The target is a glycoside hydrolase family 19 protein from Betaproteobacteria.

Target sequence: MQLTVEQLCAATGAKPANAALYLAHINSLKDKYAADTAARLAAFLGQVAHESGRFSAVEENLRYSAEALCRVWPSRFHNGDARQLLNGRRPAADFANKPQAIANYVYANRGGNGPENSGEGWKYRGRGLIQTTLKNNYAQTGIALGLDLINTPELLLQPVHAVQSALYYWQSRGCQYLADANDLLTLSRRINGGTNGLAERIELTNRARAVFGLAPISSEKLS

Starting minibinder: SALELVLEVIRLAGASDDPEDRWNNRMDAVGRFVNAFHREYPDASSETPAELMLRLERLLEAIDAAGEPVSDEEAQRAAEEVLQ

This is the structural model for those sequences.
């Protein structure tokens, strides 16, 4: 199966300009990475469309307000409220609208990253269609793709590498088999570690399935 | 062999002190196992690959929750049970 730009837009809700950046790479790589049936490709596109904002973003947005920092990372930031306890939390106002400082703090000492002052939280921030994040994941992805992502992590912003890293993650985690079983709940947990955005992931998968002539997967069976 | 693949999955899943890293290692190890098993033994099991993944995940979660190193003998028995 080879997609047209019209099919990719219809399947994902992507704007044509965004779909066009990735279309040729999806067509050339999908069969190598077990996104090689209509059902598999629909589930892959549903997950990627959710993760990338319908192919509009391949880099995480870390420009948070102080209020948002306290909402997103309630255990890491405080707003000065005595009821929130200053138990290791940092003042959100010191980080507000500072993407580099935020990344270096929240990603410090995780997944092979060094401490906050190493700068590695910012260096290995989320990139690609599925937001590859943290040094060890960049290293593993780099080995699989034949790229030096440790020294040049920004390569994941290039469309070919954004597509290939997403397909590598898909196959290496056995996601194709969960797609074969129509187990979108387990698939979503495997991609993001939880059920965040599950309703939208199911909707986007069924959107792609309709374009490919497949019956929808019932959300009642999944929940 | 299929048994050696499962034993490697058990080893890799327990390789970190960080719970988030252990979860990532489990998901990666299970995926690698099922990919290799499906390639080498495409008709060997009445279970679907997805069913096998879920059984292996439950095993690895139980091992992680126990918090103790698994002996070679215990790993062997668990692996043989998975492959039935």

All structures and binding outcomes here come from a structure prediction model, and none has been measured in the laboratory.

## Candidate 1: D28→Y

D28, in the binder's second helix, only grazes the target's Q140, S172 and R173. What does D28→Y do to the starting design?

Result: Predicted affinity is about the same, so the starting design remains the running best. The tyrosine rests against all three residues, and the binder's N24 gains a hydrogen bond to the target's N137, but the binder's H38 loses contact with the target's Y177. There is room for a ring here, and the gains and loss may cancel.

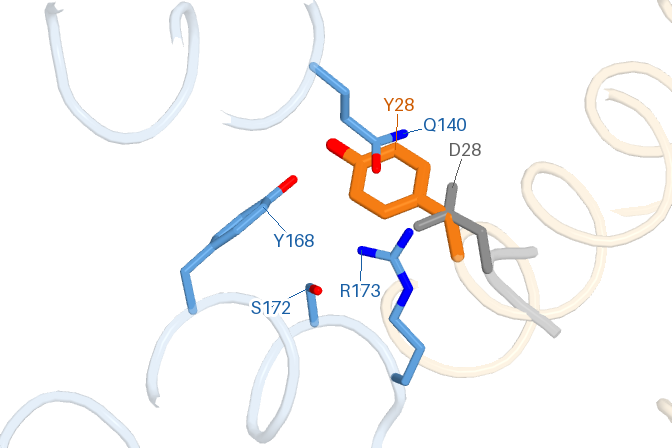
D28→Y near Q140, S172 and R173, with the old side chain in gray, the new one in orange and target residues in blue. In every panel, a dashed line is a polar contact in that particular model; the description keeps to bonds found in a majority of the models.

## Candidate 2: V34→L and N35→Q

In helix 2, the binder's V34 leans on the target's Y177, while N35 hydrogen bonds to the target's Q176, Y177 and Q171 backbone. How does the design respond when V34→L and N35→Q lengthen both side chains?

Result: It ranks far lower, and the model cannot place the binder reliably. Both changes preserve chemical character, which suggests that this patch is sensitive to length, though either could be responsible.

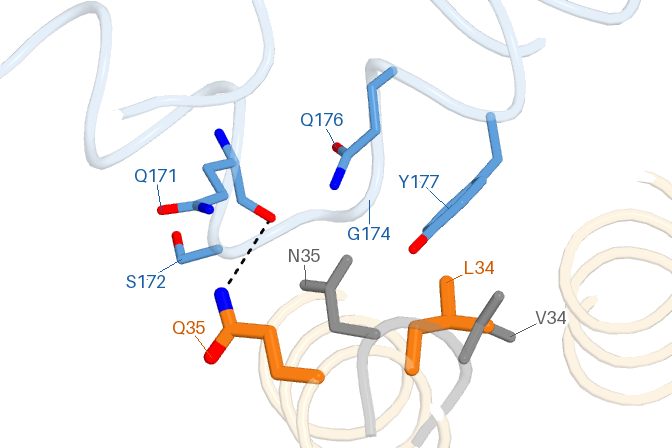
V34→L and N35→Q beside the target's Q171, Q176 and Y177.

## Candidate 3: D28→A

The binder's D28 lies lightly against the target's Q140, S172 and R173. What happens when D28→A trims it to a methyl group?

Result: Predicted affinity falls. Alanine just brushes S172 and R173 and no longer reaches Q140. Since tyrosine is tolerated, the position probably needs some reach more than it needs a negative charge.

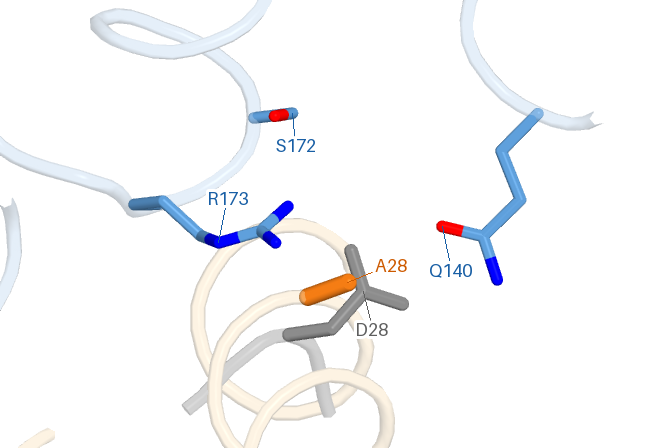
D28→A with the target's Q140, S172 and R173.

## Candidate 4: L54→A and E57→R

In helix 3, the binder's L54 sits against the target's T186, and E57 forms a salt bridge with the target's R190. How do L54→A and E57→R fare together?

Result: The candidate underperforms in silico. Neither new residue keeps a lasting hold on the target. The binder's W23 picks up the target's N192, but its N35 loses the bond to Y177, P49 leaves Y177 and M53 leaves G174. Replacing R190's acidic partner with another arginine is a plausible cause, although the shortened leucine may contribute.

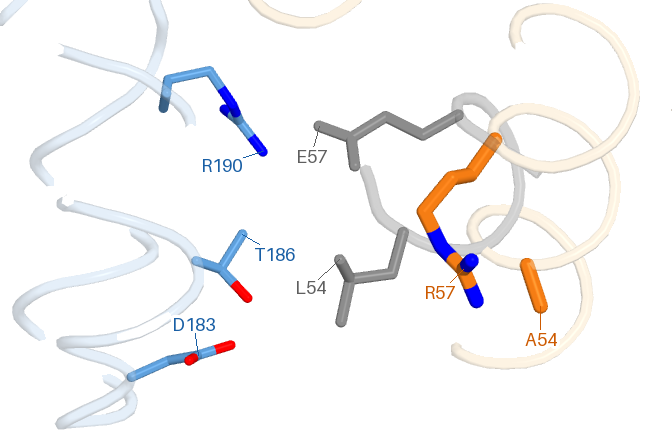
L54→A and E57→R near the target's D183, T186 and R190.

## Candidate 5: N35→P

The binder's N35 ties helix 2 to the target through hydrogen bonds with Q176, Y177 and the backbone of Q171. What follows from N35→P?

Result: Predicted affinity falls sharply, and no dependable binding mode emerges. Proline cannot make the amide's hydrogen bonds and tends to distort a helix, so the cost may lie in both the interface and the fold.

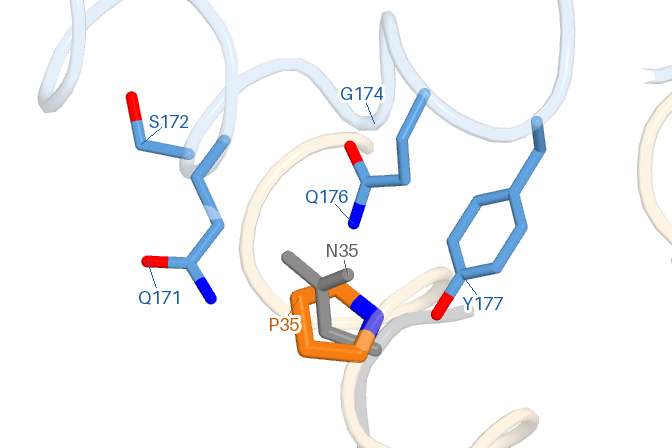
N35→P laid onto the earlier design's pose, by the target's Q171, Q176 and Y177.

## Candidate 6: L59→A

The binder's L59 lies in helix 3 and makes no sustained contact with the target. What is the effect of L59→A?

Result: The design ranks much lower, with its position on the target uncertain. Interface contacts do not explain this. The leucine may help hold the binder's own helices together.

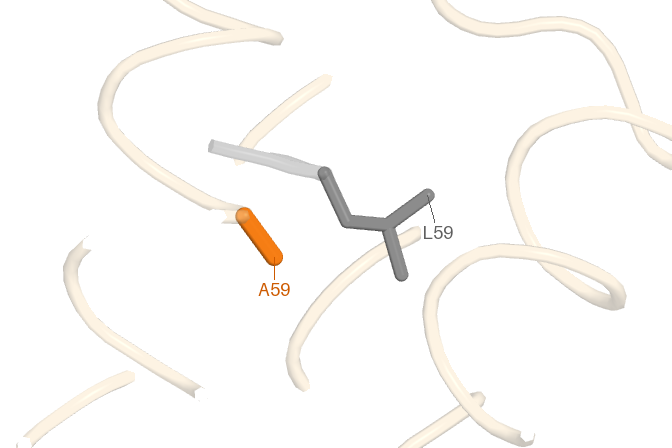
L59→A, with no target residue close enough to be drawn.

## Candidate 7: A50→I

A50, in the binder's third helix, nestles against the target's Y177. What does the larger, branched side chain of A50→I bring?

Result: The ranking is essentially unchanged, and the change is not kept. Isoleucine retains Y177 and reaches the target's A181, while the binder's W23 adds contacts with R173 and N192. However, the binder's N35 loses its bond to Y177 and M53 parts from G174. The extra bulk seems to trade some contacts for others.

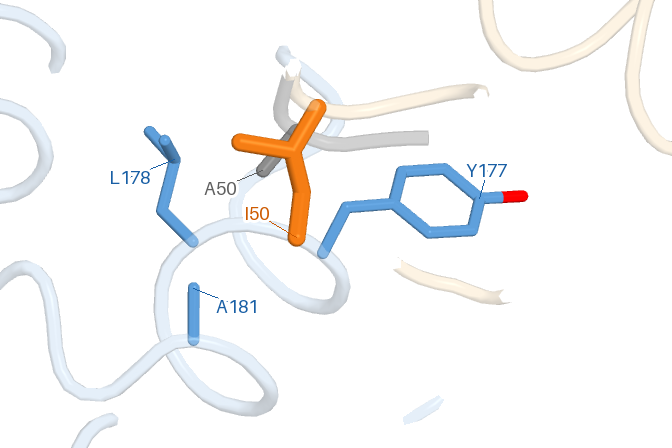
A50→I among the target's Y177, L178 and A181.

## Candidate 8: N24→D and E57→D

The binder's N24, in helix 2, hydrogen bonds to the target's R173, and its E57 pairs with the target's R190. How do N24→D and E57→D, each placing an aspartate by an arginine, affect the design?

Result: It underperforms badly in silico, with no trustworthy pose. Opposite charges alone are evidently not enough. D57 may be too short for R190, or position 24 may need a neutral amide, and this pair cannot distinguish the two.

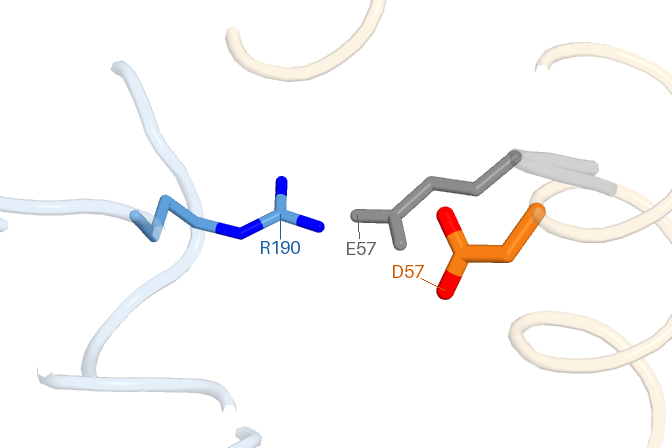
E57→D laid onto the earlier design's pose, with the target's R190.

## Candidate 9: M53→Q and A78→L

The binder's M53, in helix 3, fits among the target's G174, Y177, L178 and R190. Its A78, in helix 4, has no regular partner on the target. What comes of M53→Q and A78→L?

Result: Predicted affinity rises, and this becomes the running best, with both changes carried forward. Q53 stays against L178 and hydrogen bonds to R190 and the G174 backbone, while L78 remains off the interface. Elsewhere, the binder's D28 gains a salt bridge to R173, S46 a hydrogen bond to D180 and W23 a contact with N192, although N35 loses its bond to Y177.

Glutamine has roughly methionine's reach and a polar tip, which may suit a site offering a backbone group and an arginine. L78 could also help through the fold, so neither change takes sole credit.

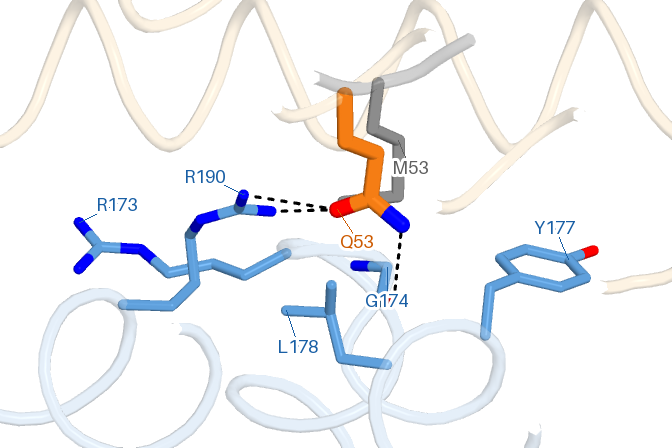
M53→Q with the target's G174, Y177, L178 and R190.

## Candidate 10: D18→A

In the running best, the binder's loop residue D18 lies against the target's R110, forms a salt bridge with it and hydrogen bonds to the G111 backbone. Where does D18→A leave the design?

Result: It ranks lower. Alanine loses hold of the target's loop, and the binder's S46 separates from D180. The binder's D21 takes up a bond to the G111 backbone, but this apparently does not replace an acid beside R110.

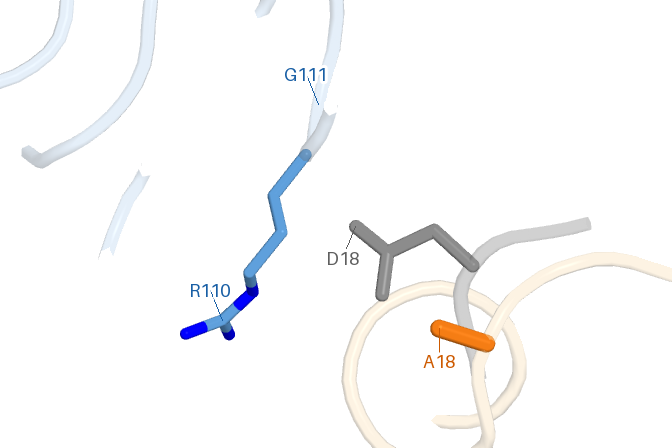
D18→A next to the target's R110 and G111.

## Candidate 11: H38→F and L54→E

The binder's H38, in helix 2, rests on the target's Y177, and its L54 now only skims T186. How does the pair H38→F and L54→E compare with the running best?

Result: Predicted affinity falls. F38 makes only glancing contact with Y177, and E54 sits close to the target's D183, another negative charge. The binder's S46 also loses D180, and Q53 loses L178. Repulsion could be shifting helix 3, but the looser contact at position 38 may matter too.

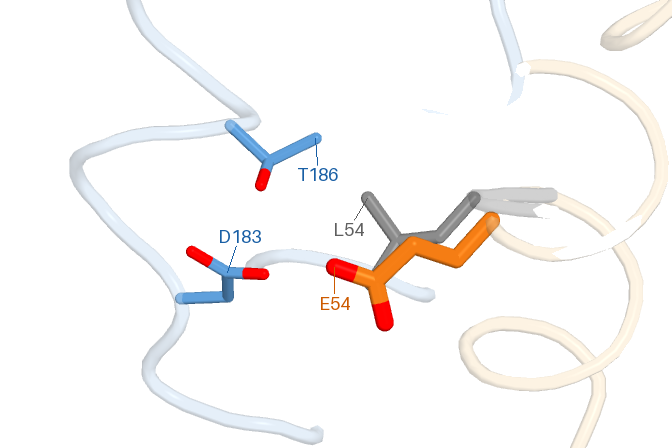
L54→E near the target's D183 and T186.

## Candidate 12: G31→D

G31, in the binder's second helix, faintly contacts the target's S172, R173 and G174. What happens when G31→D adds an acidic side chain?

Result: The candidate ranks far lower, and the binder adopts a different pose. There D31 lies against the target's W73, P74 and S75, hydrogen bonding to the side chain and backbone of S75. Glycine probably lets the helix approach the original site more closely than aspartate allows.

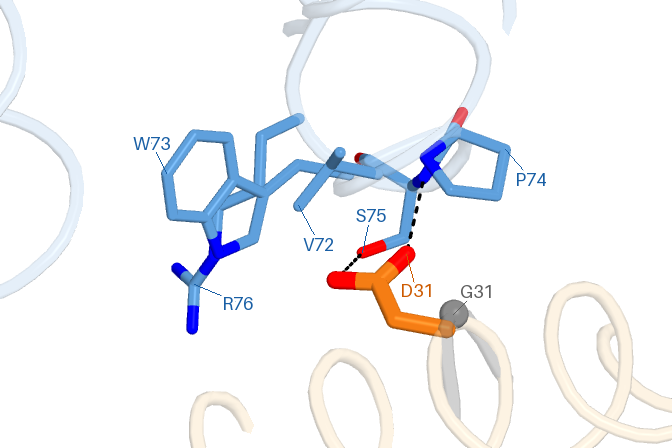
G31→D with the old binder laid onto the new pose, near the target's W73, P74 and S75.

## Candidate 13: S46→L and E57→D

In helix 3, the binder's S46 sits against the target's D180 and hydrogen bonds to it, while E57 makes its salt bridge to the target's R190. What do S46→L and E57→D do?

Result: Predicted affinity falls steeply, and the complex is no longer modelled with confidence. Leucine has no hydroxyl to offer D180, and aspartate shortens the reach toward R190. E57→D also appears in candidate 8, which makes it a suspect, but it is not tested alone.

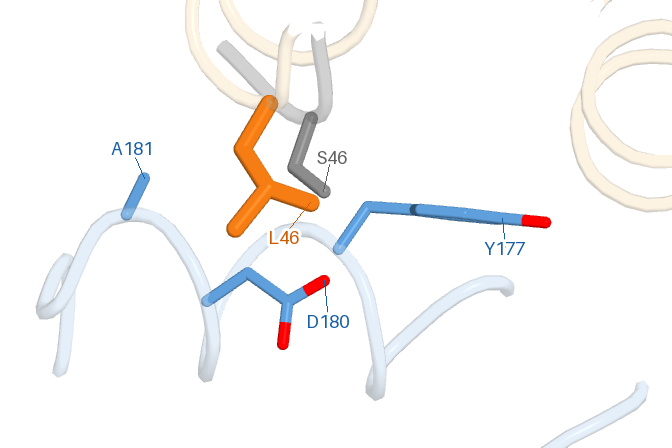
S46→L laid onto the earlier design's pose, by the target's Y177, D180 and A181.

## Candidate 14: W23→F and A50→L

The binder's W23, in helix 2, spreads across the target's R173, R190, N192 and G193, and its A50 meets Y177. How does the design do with W23→F and A50→L?

Result: It underperforms the running best in silico. F23 keeps only N192 and G193, while L50 leaves Y177 and just grazes L178 and A181. The binder's N24 loses a backbone hydrogen bond with R173, and S46 loses D180. The smaller ring likely covers too little surface, though leucine may also fit less well than alanine or isoleucine.

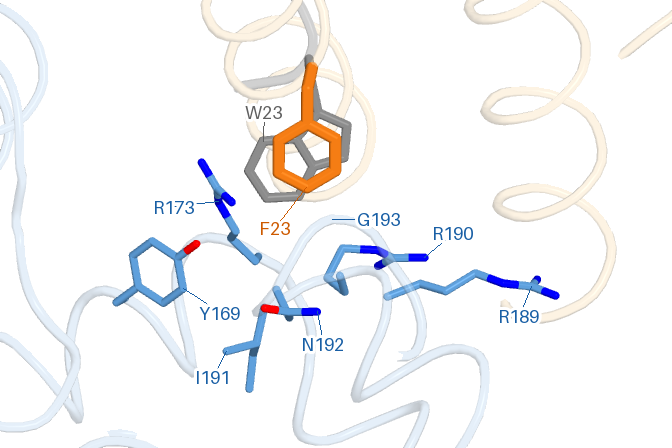
W23→F with the target's R173, R190, N192 and G193.

## Candidate 15: W23→F and R58→E

The binder's W23 spans the target's R173, R190, N192 and G193, whereas R58, in helix 3, forms no persistent contact across the interface. What if W23→F comes with the charge reversal R58→E?

Result: This pairing ranks far lower. F23 touches only G193, E58 stays clear of the target, and the binder's N24 again loses its backbone bond with R173. The repeated losses point to the value of tryptophan's larger ring. Contacts do not fully explain the steeper drop, which might reflect disturbed charge pairs within the binder.

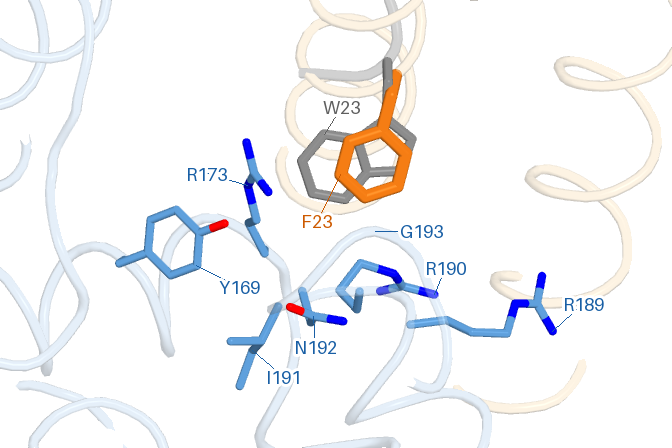
W23→F beside the target's R173, R190, N192 and G193.

## Candidate 16: D21→T and S46→K

The binder's D21, early in helix 2, brushes the target's G111 and N136, and its S46 hydrogen bonds to the target's D180. What is the outcome of D21→T and S46→K?

Result: Predicted affinity falls a long way, and the model finds no convincing placement. Lysine could in principle pair with D180, but may be too long for a spot that serine fits. Threonine might instead unsettle the start of helix 2, so the cause remains open.

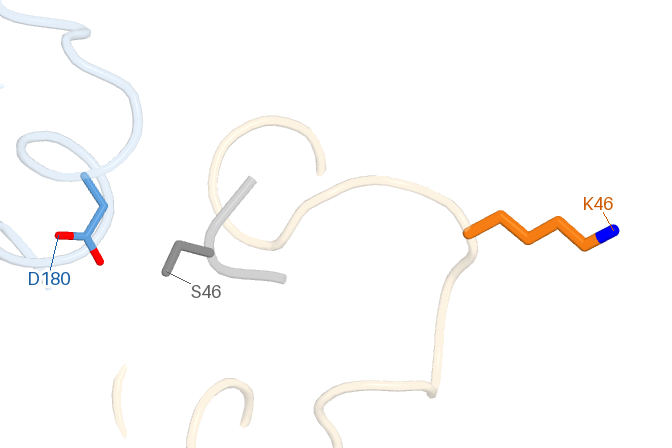
S46→K laid onto the earlier design's pose, with the target's D180.

## Candidate 17: P49→A

P49, in the binder's third helix, presses against the target's Y177. How does P49→A alter the picture?

Result: The candidate outperforms the running best in silico and replaces it, so A49 joins Q53 and L78. Alanine keeps the contact with Y177, and the other contacts do not explain the gain. Restoring a backbone NH with a residue that favors helices may let this segment settle more comfortably.

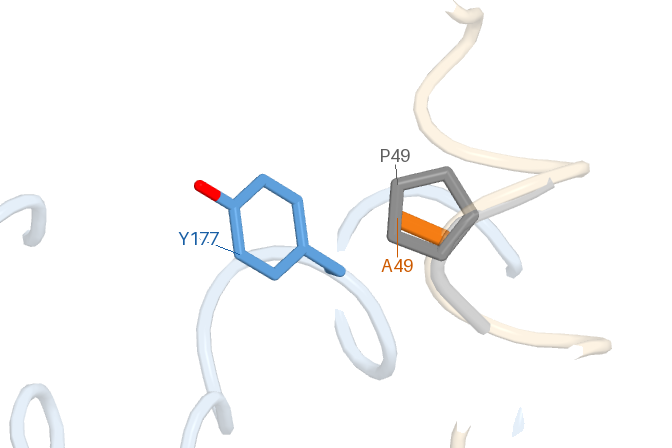
P49→A against the target's Y177.

## Candidate 18: L54→T

The binder's L54 makes only slight contact with the target's T186. What does the smaller, polar side chain of L54→T do?

Result: Predicted affinity holds about level, and the running best keeps leucine. Threonine lightly touches the target's L178, D183 and T186. The position appears peripheral, which suggests that the losses in candidates 4 and 11 owe more to the accompanying changes or, for glutamate, to its charge.

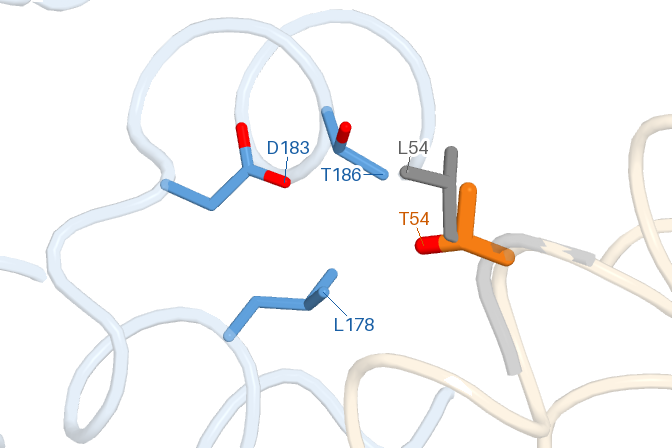
L54→T near the target's L178, D183 and T186.

## The overall best design

Candidate 17 is the overall best, carrying P49→A, M53→Q and A78→L. It ranks higher than the starting design, and its interface is predicted with confidence.

Final sequence: SALELVLEVIRLAGASDDPEDRWNNRMDAVGRFVNAFHREYPDASSETAAELQLRLERLLEAIDAAGEPVSDEEAQRLAEEVLQ

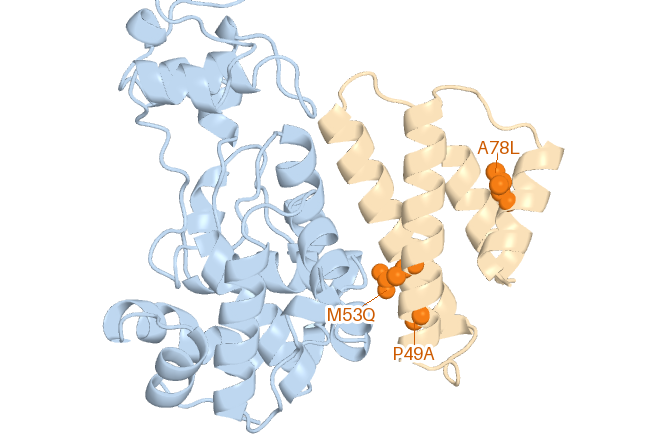
The whole final complex, with the target in pale blue, the binder in pale orange and side chains that differ from the start as orange spheres.

## What this target wants from a binder

The predictions favor acidic and amide side chains facing the target's arginines. The binder's D18 and E20 meet R110, its N24 and D28 meet R173, and its Q53 and E57 meet R190. Alanine is disfavored at 18 and 28, although tyrosine is tolerated at 28 in the starting design. Q53 also bonds to the target's G174 backbone, and the binder's N35 amide engages the target's Q171 backbone and Q176.

Nonpolar contact centers on two patches. The binder's broad W23 ring covers the target's R173, N192 and G193, with M27 nearby against R173 and R190. The target's Y177 is met by the binder's V34, H38 and A49, with alanine preferred to proline at 49. The predictions also favor glycine at binder position 31, a small hydrogen bond donor at 46 facing the target's D180, and leucine at 59, probably for the fold. Positions 50 and 54 allow some variation.

The clearest changes to avoid are aspartate at 31, proline at 35 and alanine at 59. Evidence from paired changes is less certain, but it argues against a smaller ring at 23, longer side chains at 34, 35 or 46, a shortened or positive residue at 57, and an acid at 54 beside the target's D183.